The binder, a nanobody, covers a patch of strands and loops edged by helices on the imidazole glycerol phosphate synthase subunit hisH of Cyanidium caldarium. All structures and binding changes described here are computed predictions, not experimental observations.

Target sequence: MKNIGIINCGMGNLHSVSNAISNIGFNPVIINASKDLVSFACSALVLPGVGSFDLAIDRLEKKNLIEPVKLWIQEDRPFVGICLGLQLLFEGSDEGSKPGLKIFNGYVSQFKHSLVKKVPHMGWNKLYFNRFNTIDNLVPHYFHYDLQPWAYFVHSYYIEPKDCYTFNTTSLTFYGKQKIVSSISYNNILATQFHPEKSGLFGLFILKRFLSSY

Starting binder: EVQLVESGGGLVQAGGSLRLFCAASGFTFSDHMMAWLRQAPGKRREWVAMINTGGETAYADSVKDRFTISRDNAKNTVSLQMNSLKPEDTAIYFCATEIWFTEKEFYTDYWGQGTQVTVSS

Folding the sequences together gives this model.
């Protein structure tokens, strides 16, 4: 049974993510310090999170996890970002003033009331997939299982990657008139604005397919 | 600004063949997947064929084995070879860049003005 490291950034309820990882056949372990990455011999790393961008960065700094996470990704080891964990991969956010992990070029922006009527974006919404990316390799299989491509969202900010969707944007979602990048895939990174751990069988299928490919 | 200009449409008898062309400009063509869409009178727009940056292709069931999509990155063109045409293939055909799918729907960032293909019985 492979160990999946779940980074504890001090925010949100890690129980849902841990339960999802267990339900799909992996052993979730909580990462509180860089030594945990070595001692648990994790095969993949999950950065979950909800809430404040700056607070999450501060807590990762306090736990000395900023550089170990960057190195993990630089070594192209399997990585999953969930909600805030997707946003932290970018340069920064309208929500705060601290720099993100700067894995990807782009910024995290606040919804504009001219384009959406209610903030946060909360509830189930559908995903649009590009057939030729990492999730595209999953699309024929999930249609074969009659899974609906809907996921659970709860967020007030959304990513705006600097470069166009040609670099492994894996799904789009529309909220009001705002087009959002609802997930990205790049090398061995899968990061979602939605919560796959709260998205029923579809969310579990996405996580299982990604984590099982190692 | 992205520009996609289709050509090669026309009138053809059932069982005939036609080749459509799309000239693309305003973006780095080789970095983008390309697609052909079509819309028959009174019908919803549907996707027909797609080709990624590596040359892999996919087709709608209704045209599989009859249509062939190809691209020429040196000329910034996409083409659609249509063989064994049926009256049901009558539609305006659109060249598009980037296509995204959900359930029974799709979204594209850009598409052209289209070229008419009419297949007589």
């Amino acid at each position: 049974m492979k160990n999946i490291g779940i980074i504890n950034c001090g925010m949100g309820n890690l129980h849902s993510v841990s339960n999802a990882i267990s339900n799909i056949g992996f052993n979730p372990v909580i990462i509180n310090a860089s030594k945990d990455l070595v001692s648990f011999a994790c095969s993949a790393l999950v950065l979950p999170g909800v809430g404040s961008f700056d607070l999450a960065i501060d807590r990762l700094e306090k736990k000395n996890l900023i550089e170990p996470v960057k190195l993990w990704i630089q070594e192209d080891r399997p990585f999953v970002g969930i909600c805030l964990g997707l946003q932290l991969l970018f340069e920064g956010s309208d929500e705060g003033s601290k720099p993100g992990l700067k894995i990807f070029n782009g910024y995290v922006s606040q919804f504009k009331h001219s384009l959406v009527k209610k903030v946060p974006h909360m509830g189930w919404n559908k995903l649009y997939f590009n057939r030729f990316n990492t999730i595209d390799n999953l699309v024929p299989h999930y249609f074969h299982y009659d899974l609906q491509p809907w996921a659970y969202f709860v967020h007030s900010y959304y990513i705006e990657p600097k470069d166009c969707y040609t670099f492994n944007t894996t799904s789009l979602t529309f909220y009001g008139k705002q087009k959002i990048v609802s997930s990205i895939s790049y090398n061995n990174i899968l990061a979602t604005q939605f919560h796959p751990e709260k998205s029923g069988l579809f969310g579990l299928f996405i996580l299982k397919r990604f984590l099982s490919s190692y | 600004e992205v520009q996609l200009v289709e050509s090669g449409g026309g009138l053809v008898q059932a069982g005939g063949s036609l080749r459509l062309f799309c000239a693309a400009s305003g973006f780095t063509f080789s970095d983008h997947m390309m697609a052909w869409l079509r819309q028959a009178p009174g019908k919803r727009r549907e996707w027909v064929a797609m080709i990624n940056t590596g040359g892999e292709t996919a087709y709608a069931d209704s045209v599989k084995d009859r249509f062939t999509i190809s691209r020429d990155n040196a000329k910034n063109t996409v083409s659609l070879q249509m063989n064994s045409l049926k009256p049901e293939d009558t539609a305006i055909y659109f060249c598009a860049t980037e296509i995204w799918f959900t359930e029974k729907e799709f979204y594209t960032d850009y598409w052209g003005q289209g070229t008419q293909v009419t297949v007589s019985s």

Residues are numbered sequentially along each chain, not by an antibody scheme. Each variant is made from the running best, initially the starting binder, and compared with it.

## Threonine in place of Glu56

The binder's Glu56, in CDR2, rests against the target's Phe132. If you were considering ordering the threonine variant, should you expect better or worse binding?

Result: Neither; predicted binding is about the same. Threonine only grazes Phe132, which suggests that the glutamate's contact contributes little. Glu56 stays.

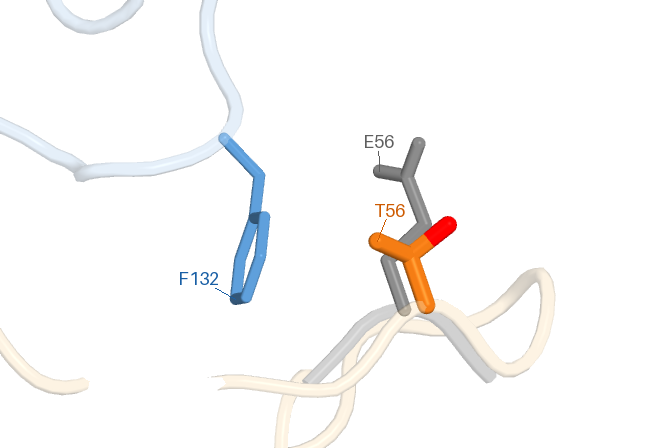
Threonine in place of Glu56 beside the target's Phe132, with the old side chain gray, the new one orange and target residues blue. The close-ups each come from a single predicted structure, whose polar contacts are dashed; only those that persist from model to model count as bonds in the text.

## Asparagine in place of Ala58

Ala58, in the binder's CDR2, scarcely reaches the target's Phe132. Would an asparagine variant be preferred over the running best?

Result: No; neither is predicted to bind better. Asparagine hydrogen-bonds to the target's Arg131 and leans on Phe132. Losses elsewhere, including the salt bridge from binder Glu105 to target Lys126, may offset these gains. The replacement is not kept.

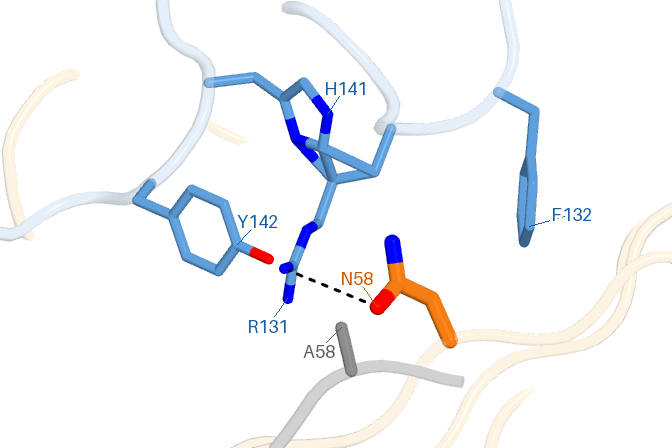
Asparagine in place of Ala58, with the target's Arg131, Phe132, His141 and Tyr142.

## Aspartate in place of Ala58

What is the likely effect of giving the binder aspartate in place of that same alanine at the edge of the target's Phe132?

Result: A predicted gain in binding. Aspartate lies against Phe132 and forms a salt bridge with the target's Arg131. Since the similarly sized but neutral asparagine brings no gain, the negative charge probably makes the difference. Asp58 joins the running best.

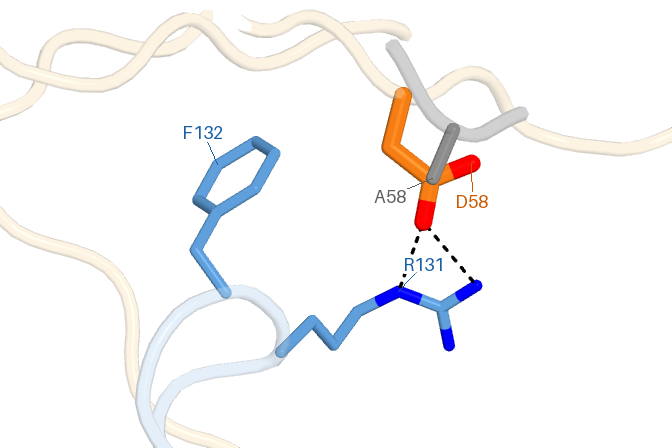
Aspartate in place of Ala58, with the target's Arg131 and Phe132.

## Lysine in place of Glu103

The binder's Glu103, in CDR3, touches the target's Pro149 and hydrogen-bonds to its Trp150. Would a lysine variant bind better or worse?

Result: Neither; modelled binding is about the same. Lysine instead lies along the target's His144, Tyr145 and Gln148, hydrogen-bonding to the backbone of the first two. The sign of the charge seems to matter little here, and lysine is not adopted.

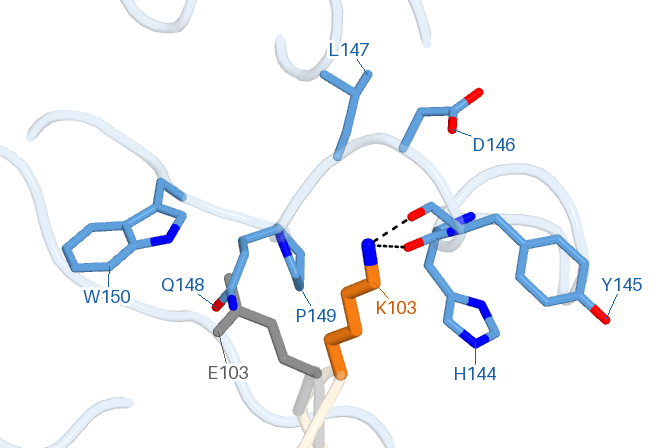
Lysine in place of Glu103, with the target's stretch from His144 to Trp150.

## Phenylalanine in place of Met50

Met50, in the binder's CDR2, sits against the target's Arg131 and Phe132. Does a phenylalanine variant retain, exceed or fall short of the running best's binding?

Result: It is predicted to fall short. The ring touches the same two residues, but the binder's Asp58 loses contact with Phe132. A rigid, bulky ring may crowd a spot that flexible methionine fits. Met50 stays.

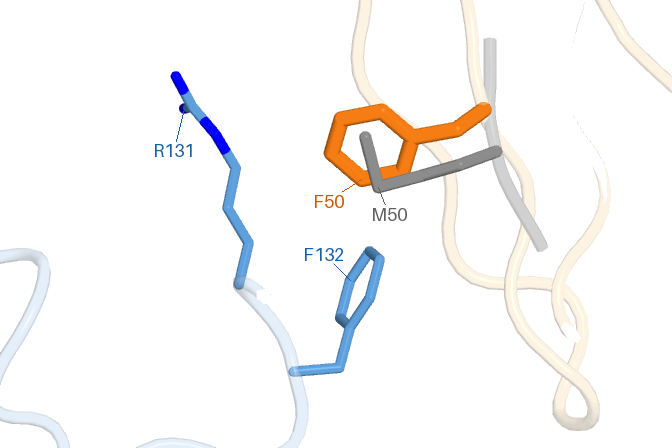
Phenylalanine in place of Met50, with the target's Arg131 and Phe132.

## Glycine in place of Glu103

Glycine removes the binder side chain that meets the target's Pro149 and Trp150. Should someone ordering this variant expect it to bind better or worse?

Result: Better; predicted binding improves. Gly103 makes a backbone-to-backbone hydrogen bond with the target's Leu147, and the binder's Thr102 gains contact with target Gln148. Glycine's flexibility plausibly lets the loop settle in a way that neither glutamate nor lysine allows. Gly103 is carried forward.

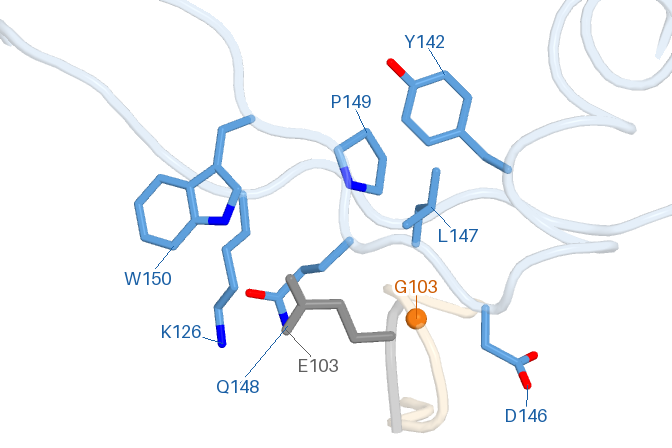
Glycine in place of Glu103, with target residues including Leu147, Gln148, Pro149 and Trp150.

## Alanine in place of Phe101

The binder's Phe101, in CDR3, contacts the target's Arg131 and Phe143 and shares a backbone hydrogen bond with its Phe129. Would an alanine variant be preferred?

Result: No, the running best is predicted to bind better. Alanine keeps the backbone bond and the Phe143 contact but no longer reaches Arg131, and the binder's Glu56 and Asp58 come away from target Phe132. The ring probably helps seat the binder against this loop. Phe101 stays.

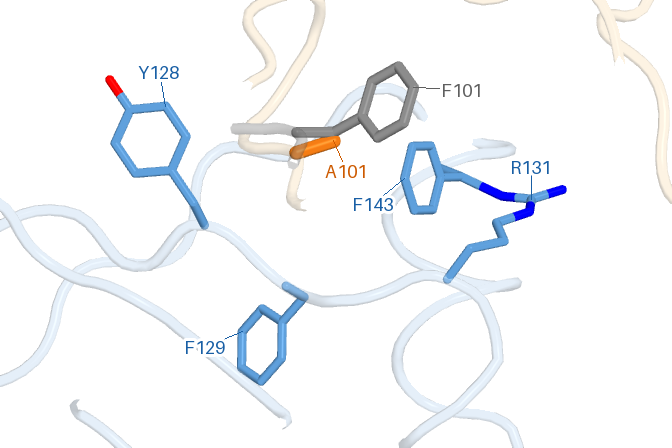
Alanine in place of Phe101, with the target's Tyr128, Phe129, Arg131 and Phe143.

## Valine in place of Thr102

Thr102, in the binder's CDR3, hydrogen-bonds to the backbone of the target's Leu127 and touches its Tyr128 and Gln148. What is the likely effect of valine here?

Result: A large loss in predicted binding. Valine still meets Tyr128 and Gln148 and adds target Lys126, but the hydrogen bond is gone. Valine has nearly threonine's shape, with a methyl for the hydroxyl, so the missing bond is the likeliest cause. Thr102 is kept.

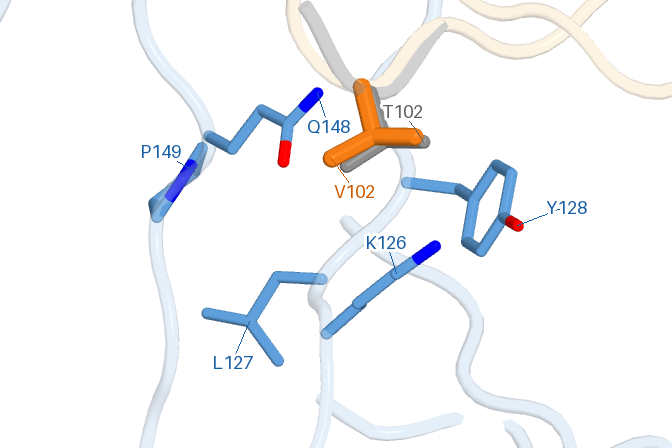
Valine in place of Thr102, with the target's Lys126, Leu127, Tyr128 and Gln148.

## Phenylalanine in place of Met33

In the running best, Met33 of CDR1 rests on the target's Asn130. Would a phenylalanine variant bind better or worse?

Result: Better, according to the prediction. The ring spans the target's Asn130, Phe132 and Asn133, and the binder's Ile99 gains a backbone hydrogen bond with Asn130. A broad aromatic face seems to cover this loop more fully than methionine does. Phe33 enters the running best.

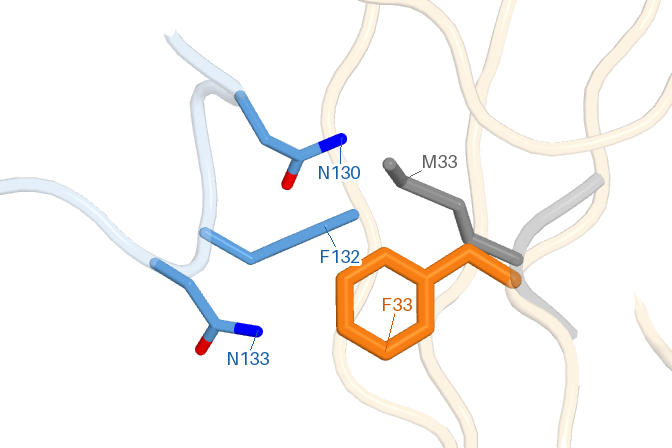
Phenylalanine in place of Met33, with the target's Asn130, Phe132 and Asn133.

## Asparagine in place of Ile51

The binder's Ile51, in CDR2, only brushes the target's Phe132. Does an asparagine variant match, exceed or trail the running best?

Result: It roughly matches it in computed binding. Asparagine is just as marginal to the interface, and new contacts elsewhere with the target's Thr166 and Phe167 bring no evident benefit. Ile51 stays.

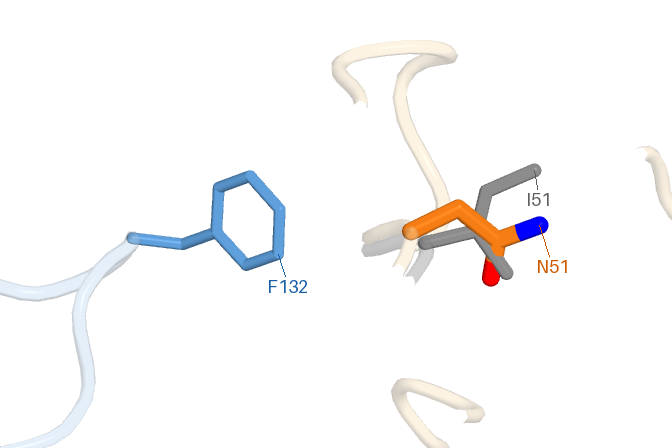
Asparagine in place of Ile51, with the target's Phe132.

## Valine in place of Asn52

Asn52, in the binder's CDR2, lies against the target's Phe132. If you ordered the valine variant, would you expect better or worse binding?

Result: Far worse; predicted binding drops sharply. Valine still touches Phe132, so the contacts do not explain the loss. Its branched side chain might suit the loop's shape poorly. Asn52 is retained.

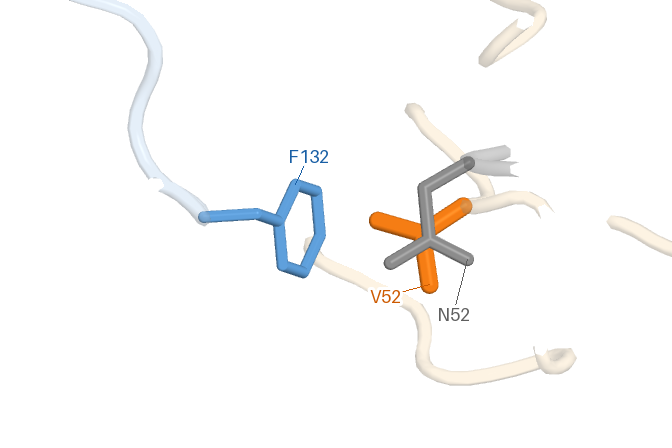
Valine in place of Asn52, with the target's Phe132.

## Aspartate in place of Met50

The binder's Met50 still contacts the target's Arg131 and Phe132. Would an aspartate variant be preferred over the running best?

Result: No; the two are predicted to bind about equally. Aspartate touches Phe132 but loses Arg131, forming no salt bridge despite its charge. Taken with the phenylalanine variant, this suggests that the position tolerates a smaller side chain better than a bulkier one. Met50 remains.

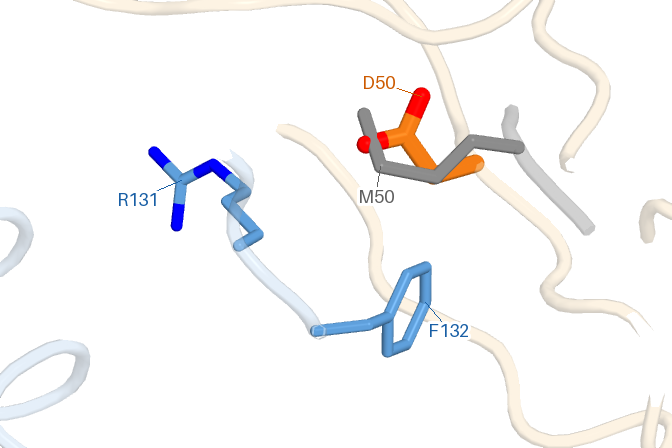
Aspartate in place of Met50, with the target's Arg131 and Phe132.

## Methionine in place of Trp100

Trp100, in the binder's CDR3, spreads over the target's Tyr128, Phe129, Asn130, Thr169, Ser171 and Leu172. What is methionine likely to do here?

Result: It causes a large loss in modelled binding. Methionine reaches most of the same residues but misses Ser171, and the binder's Phe33 parts from target Asn130. A slim chain probably cannot fill the space across these strands as tryptophan's flat rings do. Trp100 stays.

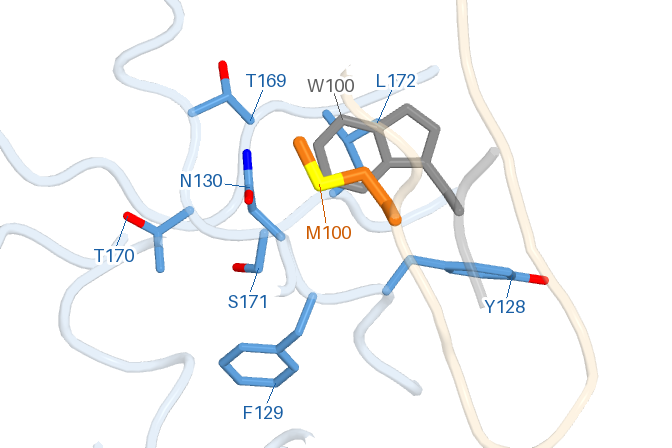
Methionine in place of Trp100, with the target's Tyr128 to Asn130 and Thr169 to Leu172.

## Tryptophan in place of Asp31

The binder's Asp31, in CDR1, makes only glancing contact with the target's Tyr165. Would a tryptophan variant bind better or worse?

Result: Slightly better, by prediction. Tryptophan rests on the target's Asp163 and Tyr165. The small gain may come from added contact, or from removing a negative charge near Asp163. Trp31 is kept.

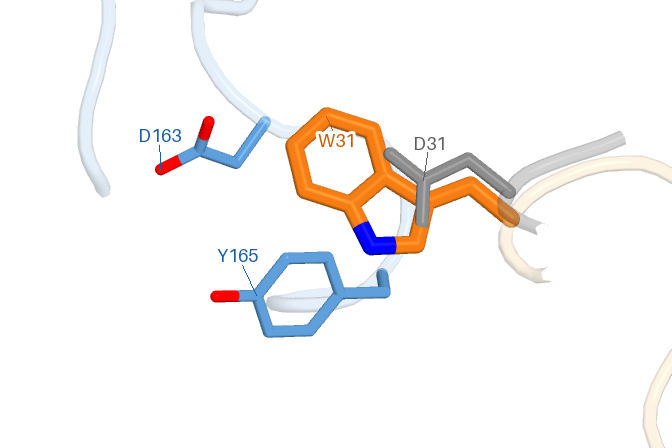
Tryptophan in place of Asp31, with the target's Asp163 and Tyr165.

## What does this target want from a binder?

The best design overall carries Trp31, Phe33, Asp58 and Gly103, and is predicted to bind far better than the starting binder.

Its sequence: EVQLVESGGGLVQAGGSLRLFCAASGFTFSWHFMAWLRQAPGKRREWVAMINTGGETDYADSVKDRFTISRDNAKNTVSLQMNSLKPEDTAIYFCATEIWFTGKEFYTDYWGQGTQVTVSS

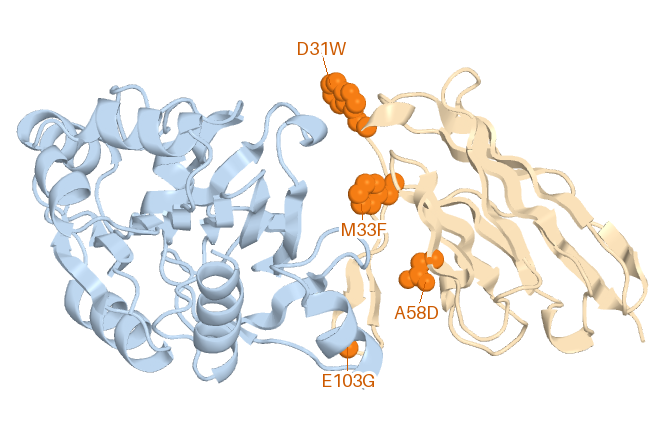
The final complex, with the target pale blue, the binder pale orange and the side chains that differ from the start as orange spheres.

The predictions favor a CDR3 anchored along the target's Leu127 to Phe129. That calls for a broad aromatic side chain at binder position 100, a ring at 101, threonine's hydroxyl at 102 to bond with the target backbone, and glycine at 103 to approach target Leu147. The binder's Glu105 and Asp109 form modelled salt bridges with target Lys126 and Lys179, and its Tyr107 lies on target Tyr128 and Phe174, though no variant tests these positions.

Around the target's Arg131 and Phe132, the predictions favor an aromatic ring at binder position 33, a negative charge at 58 and asparagine at 52. Tryptophan at 31 adds a little near target Tyr165, while binder positions 51 and 56 tolerate the replacements tried.

They weigh against shrinking the binder's Trp100 or Phe101, putting valine in place of the polar Thr102 or Asn52, and placing a bulky ring at position 50.